Scientist: The target is 6-carboxy-5,6,7,8-tetrahydropterin synthase from Desulfovibrionaceae: MPPIYTIAVAGDFSAAHRLPGHPGPCAAMHGHNFQVTAEICADSLINGMVADFLDVRTAMDAIFADLDHACLNDVPALDPPTAEVLAGYILSRLKARLDDGRVRVTAVTVVESRGLAATCREA

The starting nanobody, numbered sequentially along its chain, is: QVQLVESGGGLVQAGGSLRLSCAASGSISNALLMGWYRQAPGKQRELVAAIDTAGITEYADSVKGRFTISRDNAKNTVYLQMNSLKPGDTAVYYCNLYQVLRGLLYSYWGQGTQVTVSS

Backbone model:
């Protein structure tokens, strides 16, 4: 069985959201810097890499551009706009842009400011 | 499990048009992203176009302005309108769907439909 090489590539964006059905402060609009980490794997390396870091960052930045400075409640694909839903959405978009016969994006982790982390993984 | 069946492929002369359809066996209203990919012999599968639940689209640079993706949730179908076809568009075209169930991202793929563009 060949070795699996995995890299983690991080980025962030800023957006606001609210969870109106949630008790307490989460019902009000809050701004966060969302930290996003993508895990990417391959069973072989090209030029010693799983994937070129700039290609991965370009894909992440393109996705973040659709979300940055938005109220996530106004992004219909993010209903409800929780970290869990956001992780799944970003994972699907990254897989569309980056997956090929060798490289797979396997997980996305989203961290809201100060510690709530949610991960969506491929099945 | 969602099954995807592509149709609409075939042989066409350069400059022609084709419309591909991808019928899903279940509702696509909760699919996060649906898309079309293509693979020519000896090459890696590549994204052609994708569309999310809000109708936001993404296209490969090589097809921008010539191809249009759309989705019809009522018919559980995604379309790819391909205009101004070039011999370099020759490939097997695959439909794909991503959805989240129980915290995991599932991907579903069709078996593909051949598109051949003659010069």
């Amino acid at each position: 069985m060949p070795p699996i090489y995995t890299i983690a590539v991080a980025g962030d964006f800023s957006a606001a959201h609210r969870l109106p059905g949630h008790p307490g402060p989460c019902a009000a609009m809050h701004g966060h810097n969302f930290q996003v980490t993508a895990e990417i794997c391959a069973d072989s390396l090209i030029n010693g890499m799983v994937a070129d870091f700039l290609d991965v960052r370009t894909a992440m930045d393109a996705i973040f551009a659709d979300l940055d400075h938005a109220c996530l409640n106004d992004v219909p694909a993010l209903d409800p706009p929780t970290a869990e839903v956001l992780a799944g959405y970003i994972l699907s978009r990254l897989k569309a842009r980056l997956d090929d016969g060798r490289v797979r994006v396997t997980a996305v982790t989203v961290v809201e400011s100060r510690g709530l982390a949610a991960t969506c993984r491929e099945a | 499990q969602v099954q995807l069946v592509e149709s609409g492929g075939g042989l066409v002369q350069a400059g022609g048009s084709l419309r591909l359809s991808c019928a899903a066996s279940g509702s696509i209203s909760n699919a996060l992203l649906m898309g079309w990919y293509r693979q020519a012999p000896g090459k890696q599968r590549e994204l052609v176009a994708a569309i999310d639940t809000a109708g936001i689209t993404e296209y490969a640079d090589s097809v921008k302005g010539r191809f249009t993706i759309s989705r019809d949730n009522a018919k559980n179908t995604v379309y790819l309108q391909m205009n101004s076809l070039k011999p370099g568009d020759t490939a097997v075209y695959y439909c794909n769907l991503y959805q989240v169930l129980r915290g995991l991202l599932y991907s579903y793929w069709g078996q593909g439909t051949q598109v051949t563009v003659s010069s």

All structures and outcomes here are computed predictions, and none has been measured experimentally.

The first round is Leu105→Gln, in the binder's CDR3. The leucine rests against the target's Leu91, Ser92 and Lys95, and its backbone hydrogen-bonds to those of Arg121 and Ala123. Does the variant gain or lose affinity against the starting design, our reference?

Colleague: It is predicted to lose a great deal, and no reliable binding pose emerges. Leucine probably covers a greasy patch on the target's helix, where a polar amide would shed water without finding good partners.

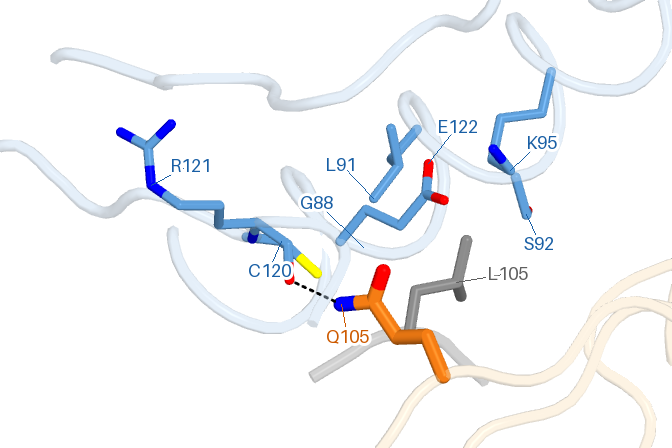
Leu105→Gln beside the target's Leu91, Ser92 and Lys95, with the old side chain gray, the new one orange and target residues blue. Dashes in these pictures mark polar contacts in a single prediction; some don't hold up in repeat predictions, and the text doesn't count them.

Scientist: In CDR2, the binder's Asp52 lies against the target's Tyr89 and hydrogen-bonds to it. Is binding enhanced by Asp52→Met?

Colleague: No, predicted binding is greatly diminished, and the nanobody's placement becomes uncertain. Methionine is longer and a poor hydrogen-bond acceptor, so it likely cannot replace the carboxylate's link to the tyrosine.

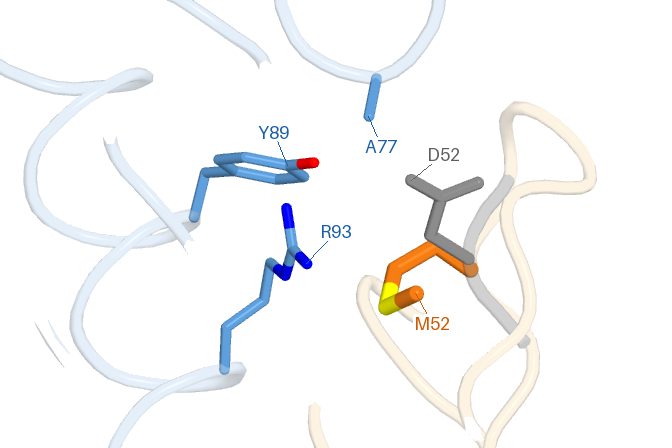
Asp52→Met with the target's Ala77, Tyr89 and Arg93.

Scientist: Back to the binder's Leu105, with its helix packing and backbone bonds. Does Leu105→Pro favour binding or disfavour it?

Colleague: It strongly disfavours it in the model, which finds no convincing complex. Proline lacks a backbone NH and restricts the chain's shape, which could spoil the pairing with the target's Arg121 and Ala123. It also has less reach toward the helix.

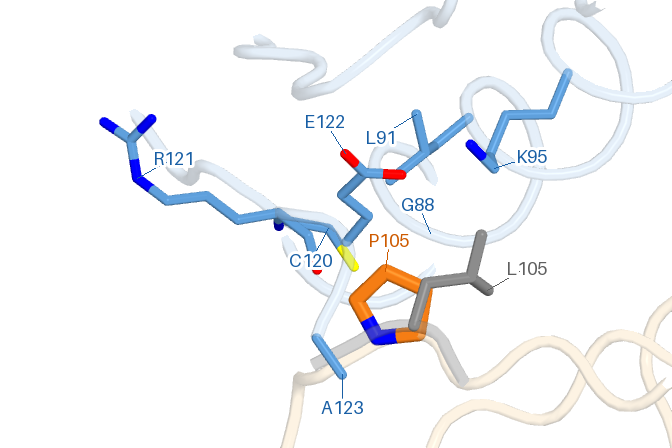
Leu105→Pro laid onto the reference pose, near the target's Leu91, Arg121 and Ala123.

Scientist: Could Leu105→His, putting a ring where leucine meets the target's Leu91, Ser92 and Lys95, cost the binder some of its grip?

Colleague: Yes, the predicted grip loosens sharply, with no dependable pose. Histidine can still make backbone bonds, so the trouble is presumably its flat, polar ring in a space suited to a branched hydrocarbon.

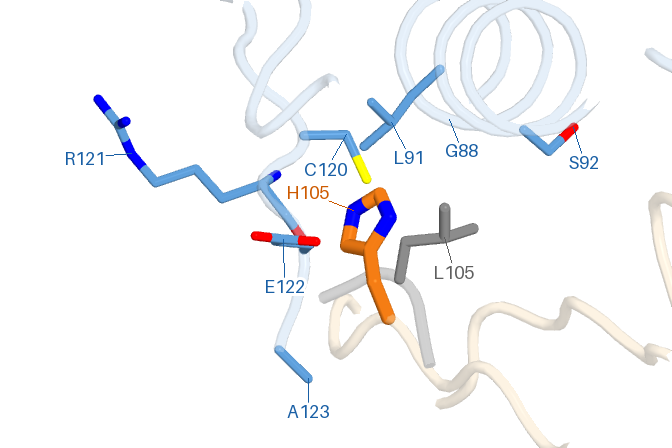
Leu105→His laid onto the reference pose, near the target's Leu91, Ser92 and Arg121.

Scientist: Leu105→Tyr offers that same stretch of helix more hydrophobic surface than histidine does. Is affinity gained or lost?

Colleague: Much is lost, by prediction, and the binder has no clear docking position. Hydrophobic surface alone seems insufficient, as the rigid ring may be too bulky to fit between the target's helix and strand.

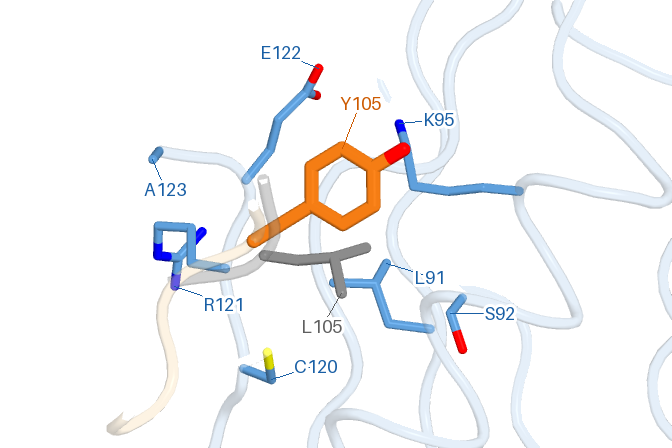
Leu105→Tyr with the target's Leu91, Lys95 and Arg121.

Scientist: Does Asp52→Tyr enhance binding? It swaps the binder's hydrogen-bond partner for target Tyr89 for another aromatic ring.

Colleague: No, modelled binding falls steeply, and no trustworthy pose remains. Tyrosines can stack and hydrogen-bond, but this one would hold its hydroxyl far beyond the carboxylate's position. Along with methionine, it suggests that the site needs a short acceptor.

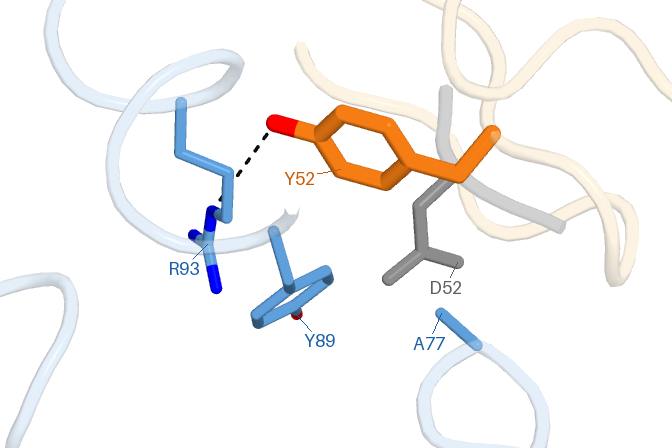
Asp52→Tyr with the target's Ala77, Tyr89 and Arg93.

Scientist: The binder's Ala31, in CDR1, has no consistent contact with the target. Is Ala31→Asn favourable or unfavourable?

Colleague: It is predicted to favour binding, and becomes the reference. Asn31 makes no lasting contact either, although the binder's Ile56 now leans on the target's Asp66. The effect may be indirect, through loop shape, but the contacts don't establish why.

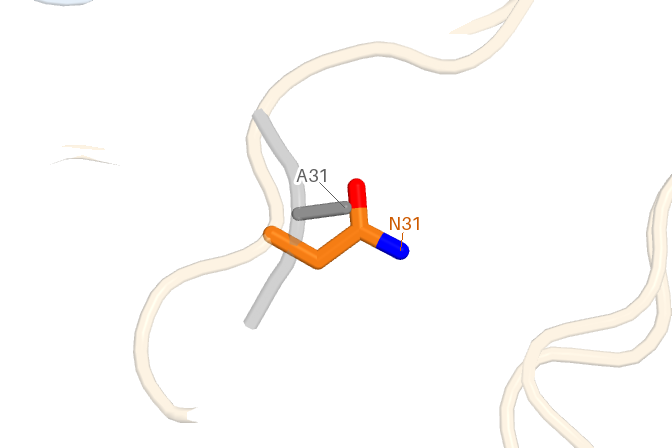
Ala31→Asn, with no target residue near enough to be drawn.

Scientist: Nearby, the binder's Leu33 sits against Ser92 and Arg93 on the target's helix. Could Leu33→Ile weaken the grip?

Colleague: Yes, the computed grip is far weaker, and the complex is no longer well defined. The residues are equal in size, but isoleucine branches closer to the backbone. That may crowd its neighbours or keep it from settling against the helix.

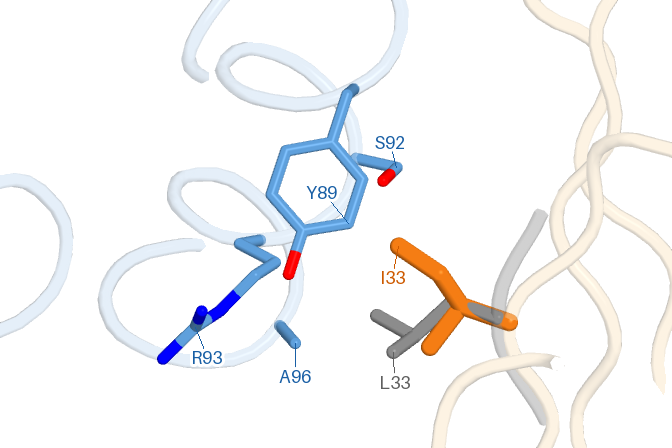
Leu33→Ile laid onto the reference pose, near the target's Ser92 and Arg93.

Scientist: Leu105→Tyr comes up again, now with Asn31 in place, replacing the leucine that meets the target's Leu91, Ser92 and Lys95. Does it gain or lose affinity here?

Colleague: It loses heavily in the prediction, again without a credible pose. Whatever Asn31 contributes, it does not appear to make room for the ring.

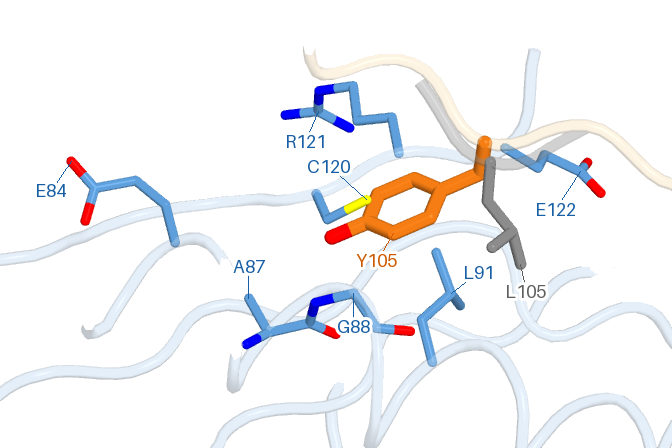
Leu105→Tyr laid onto the reference pose, near the target's Gly88, Leu91 and Arg121.

Scientist: In CDR2, the binder's Glu58 touches the target's Arg93 and Arg97 and forms salt bridges with both. Is binding enhanced by Glu58→Asp?

Colleague: Yes, predicted binding is enhanced, and Asp58 joins Asn31 in the reference. Both salt bridges persist, while close packing remains only with Arg97. Perhaps the shorter chain presents the same charge with less flexibility to give up on binding.

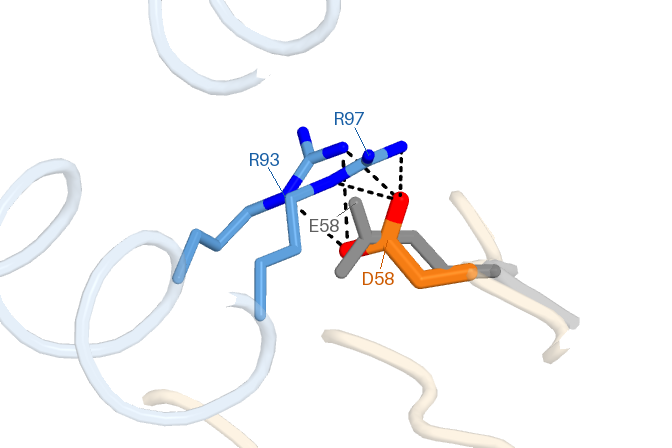
Glu58→Asp with the target's Arg93 and Arg97.

Scientist: And Asp58→Pro, replacing the acid that now bridges those two arginines: does that help or hinder?

Colleague: It hinders badly in the model, leaving the binding mode unresolved. Glutamate and aspartate both complement the positive arginines, whereas proline has no charge and may also distort the binder's backbone. This mutation can't separate those two effects.

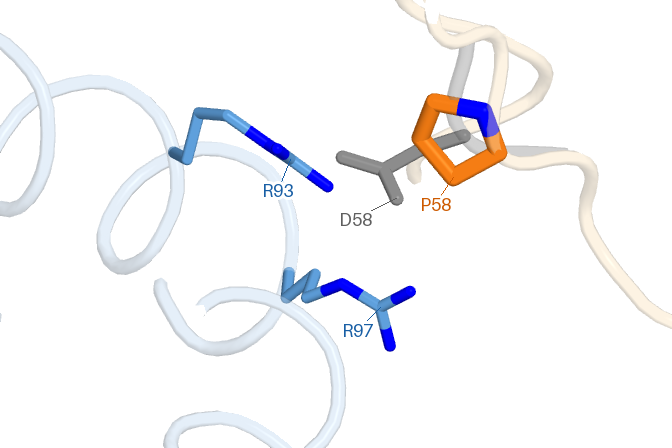
Asp58→Pro laid onto the reference pose, near the target's Arg93 and Arg97.

Scientist: The binder's Ile56, also in CDR2, rests on Asp66 in a target helix. Might Ile56→His cost some grip?

Colleague: No, the predicted grip stays about as before, so the reference keeps isoleucine. Histidine maintains the contact and adds a hydrogen bond to Asp66, while the binder's Val100 now meets the target's Cys120. The new bond may only repay the cost of displacing water from both polar groups.

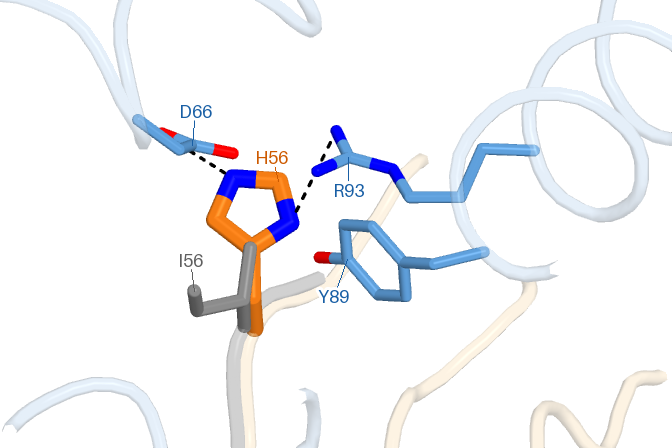
Ile56→His with the target's Asp66, Tyr89 and Arg93.

Scientist: What about Leu105→Arg, at the binder residue packed against the target's Leu91, Ser92 and Lys95? Is affinity gained or lost?

Colleague: The model indicates a large loss and cannot place the binder with confidence. Arginine brings a long, positive side chain close to the target's Lys95 and Arg121. Repulsion may add to the likely problem shared by every replacement here, the loss of leucine's snug nonpolar fit.

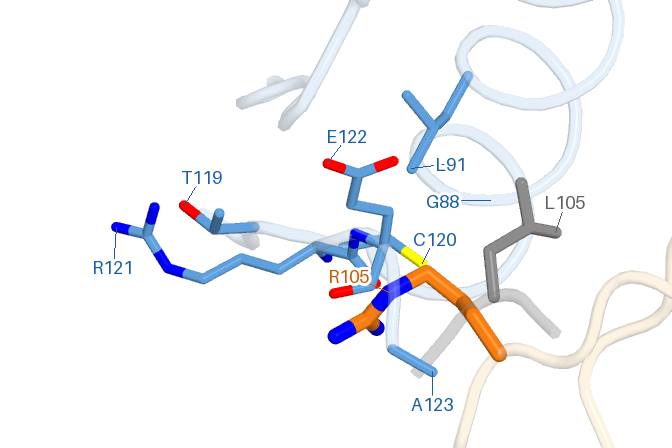
Leu105→Arg laid onto the reference pose, near the target's Leu91, Cys120 and Arg121.

Scientist: Asp52→Ser puts a small polar residue where the binder hydrogen-bonds to the target's Tyr89. Does that enhance binding?

Colleague: No, binding is expected to be much diminished. Serine only grazes Tyr89, and the hydrogen bond is gone, as is one from the binder's framework Gln44 to the backbone of target Gly101. With methionine and tyrosine also faring poorly, the site seems to need both aspartate's reach and its accepting oxygens.

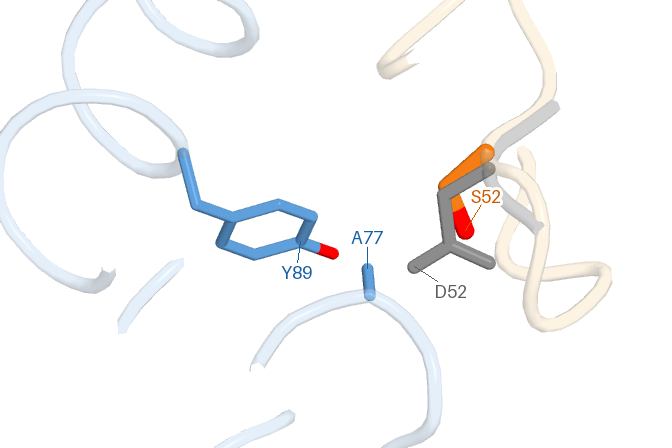
Asp52→Ser with the target's Ala77 and Tyr89.

Scientist: The binder's Ala54, in CDR2, sits against Pro76 in a target loop. Does Ala54→Gly favour or disfavour binding?

Colleague: It favours binding, by prediction, and is carried forward. Glycine merely brushes Pro76 and Ala77, while the binder's Tyr98 gains contact with the target's Ala96. Removing the methyl may let CDR2 relax and the binder settle differently. The Gln44 bond to Gly101 disappears here too, so it looks dispensable.

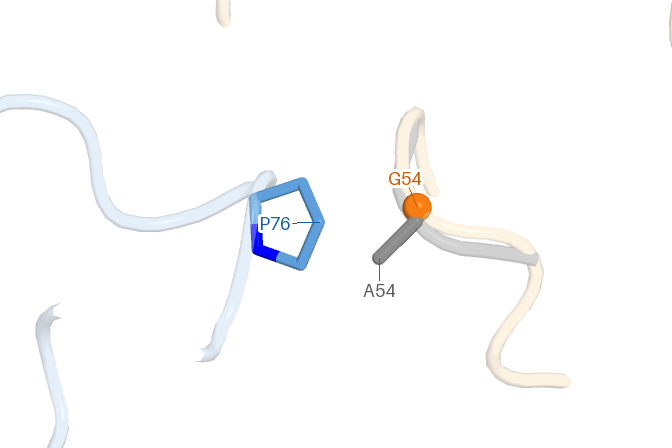
Ala54→Gly with the target's Pro76.

Scientist: Which design is best overall?

Colleague: The one carrying Ala31→Asn + Glu58→Asp + Ala54→Gly. It is predicted to bind far better than the starting nanobody, with a confidently modelled interface. Its sequence is: QVQLVESGGGLVQAGGSLRLSCAASGSISNNLLMGWYRQAPGKQRELVAAIDTGGITDYADSVKGRFTISRDNAKNTVYLQMNSLKPGDTAVYYCNLYQVLRGLLYSYWGQGTQVTVSS

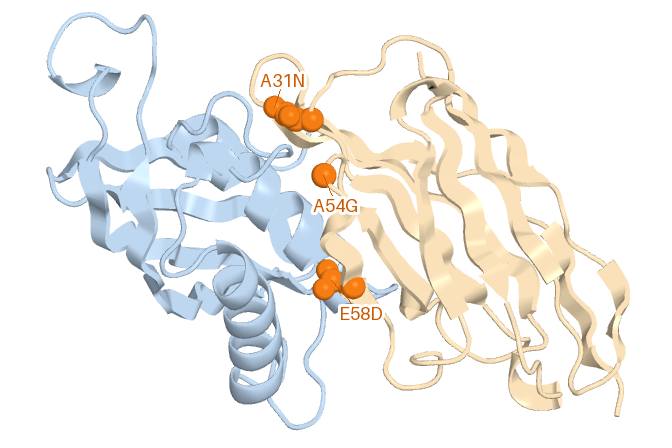
The whole final complex, with the target pale blue, the binder pale orange and side chains that differ from the start as orange spheres.

Scientist: So what does this target want from a binder?

Colleague: The predictions favour a close fit along the target helix that runs from Tyr89 to Arg97. That means leucine at binder position 105, covering Leu91, Ser92 and Lys95 while its backbone pairs with Arg121 and Ala123. They also favour leucine at 33 against Ser92 and Arg93, aspartate at 52 for Tyr89, and an acid at 58, preferably aspartate, for Arg93 and Arg97.

Asparagine at 31 and glycine at 54 are preferred to alanine despite little or no direct contact, and 56 accepts isoleucine or histidine. The binder's Tyr37, Leu47, Tyr98, Val100, Leu104 and Tyr106 complete the modelled interface, but their preferences are untested.

The predictions argue against polar, charged or aromatic replacements at 105, proline at 105 or 58, isoleucine at 33, and trading Asp52 for a larger or smaller neutral residue.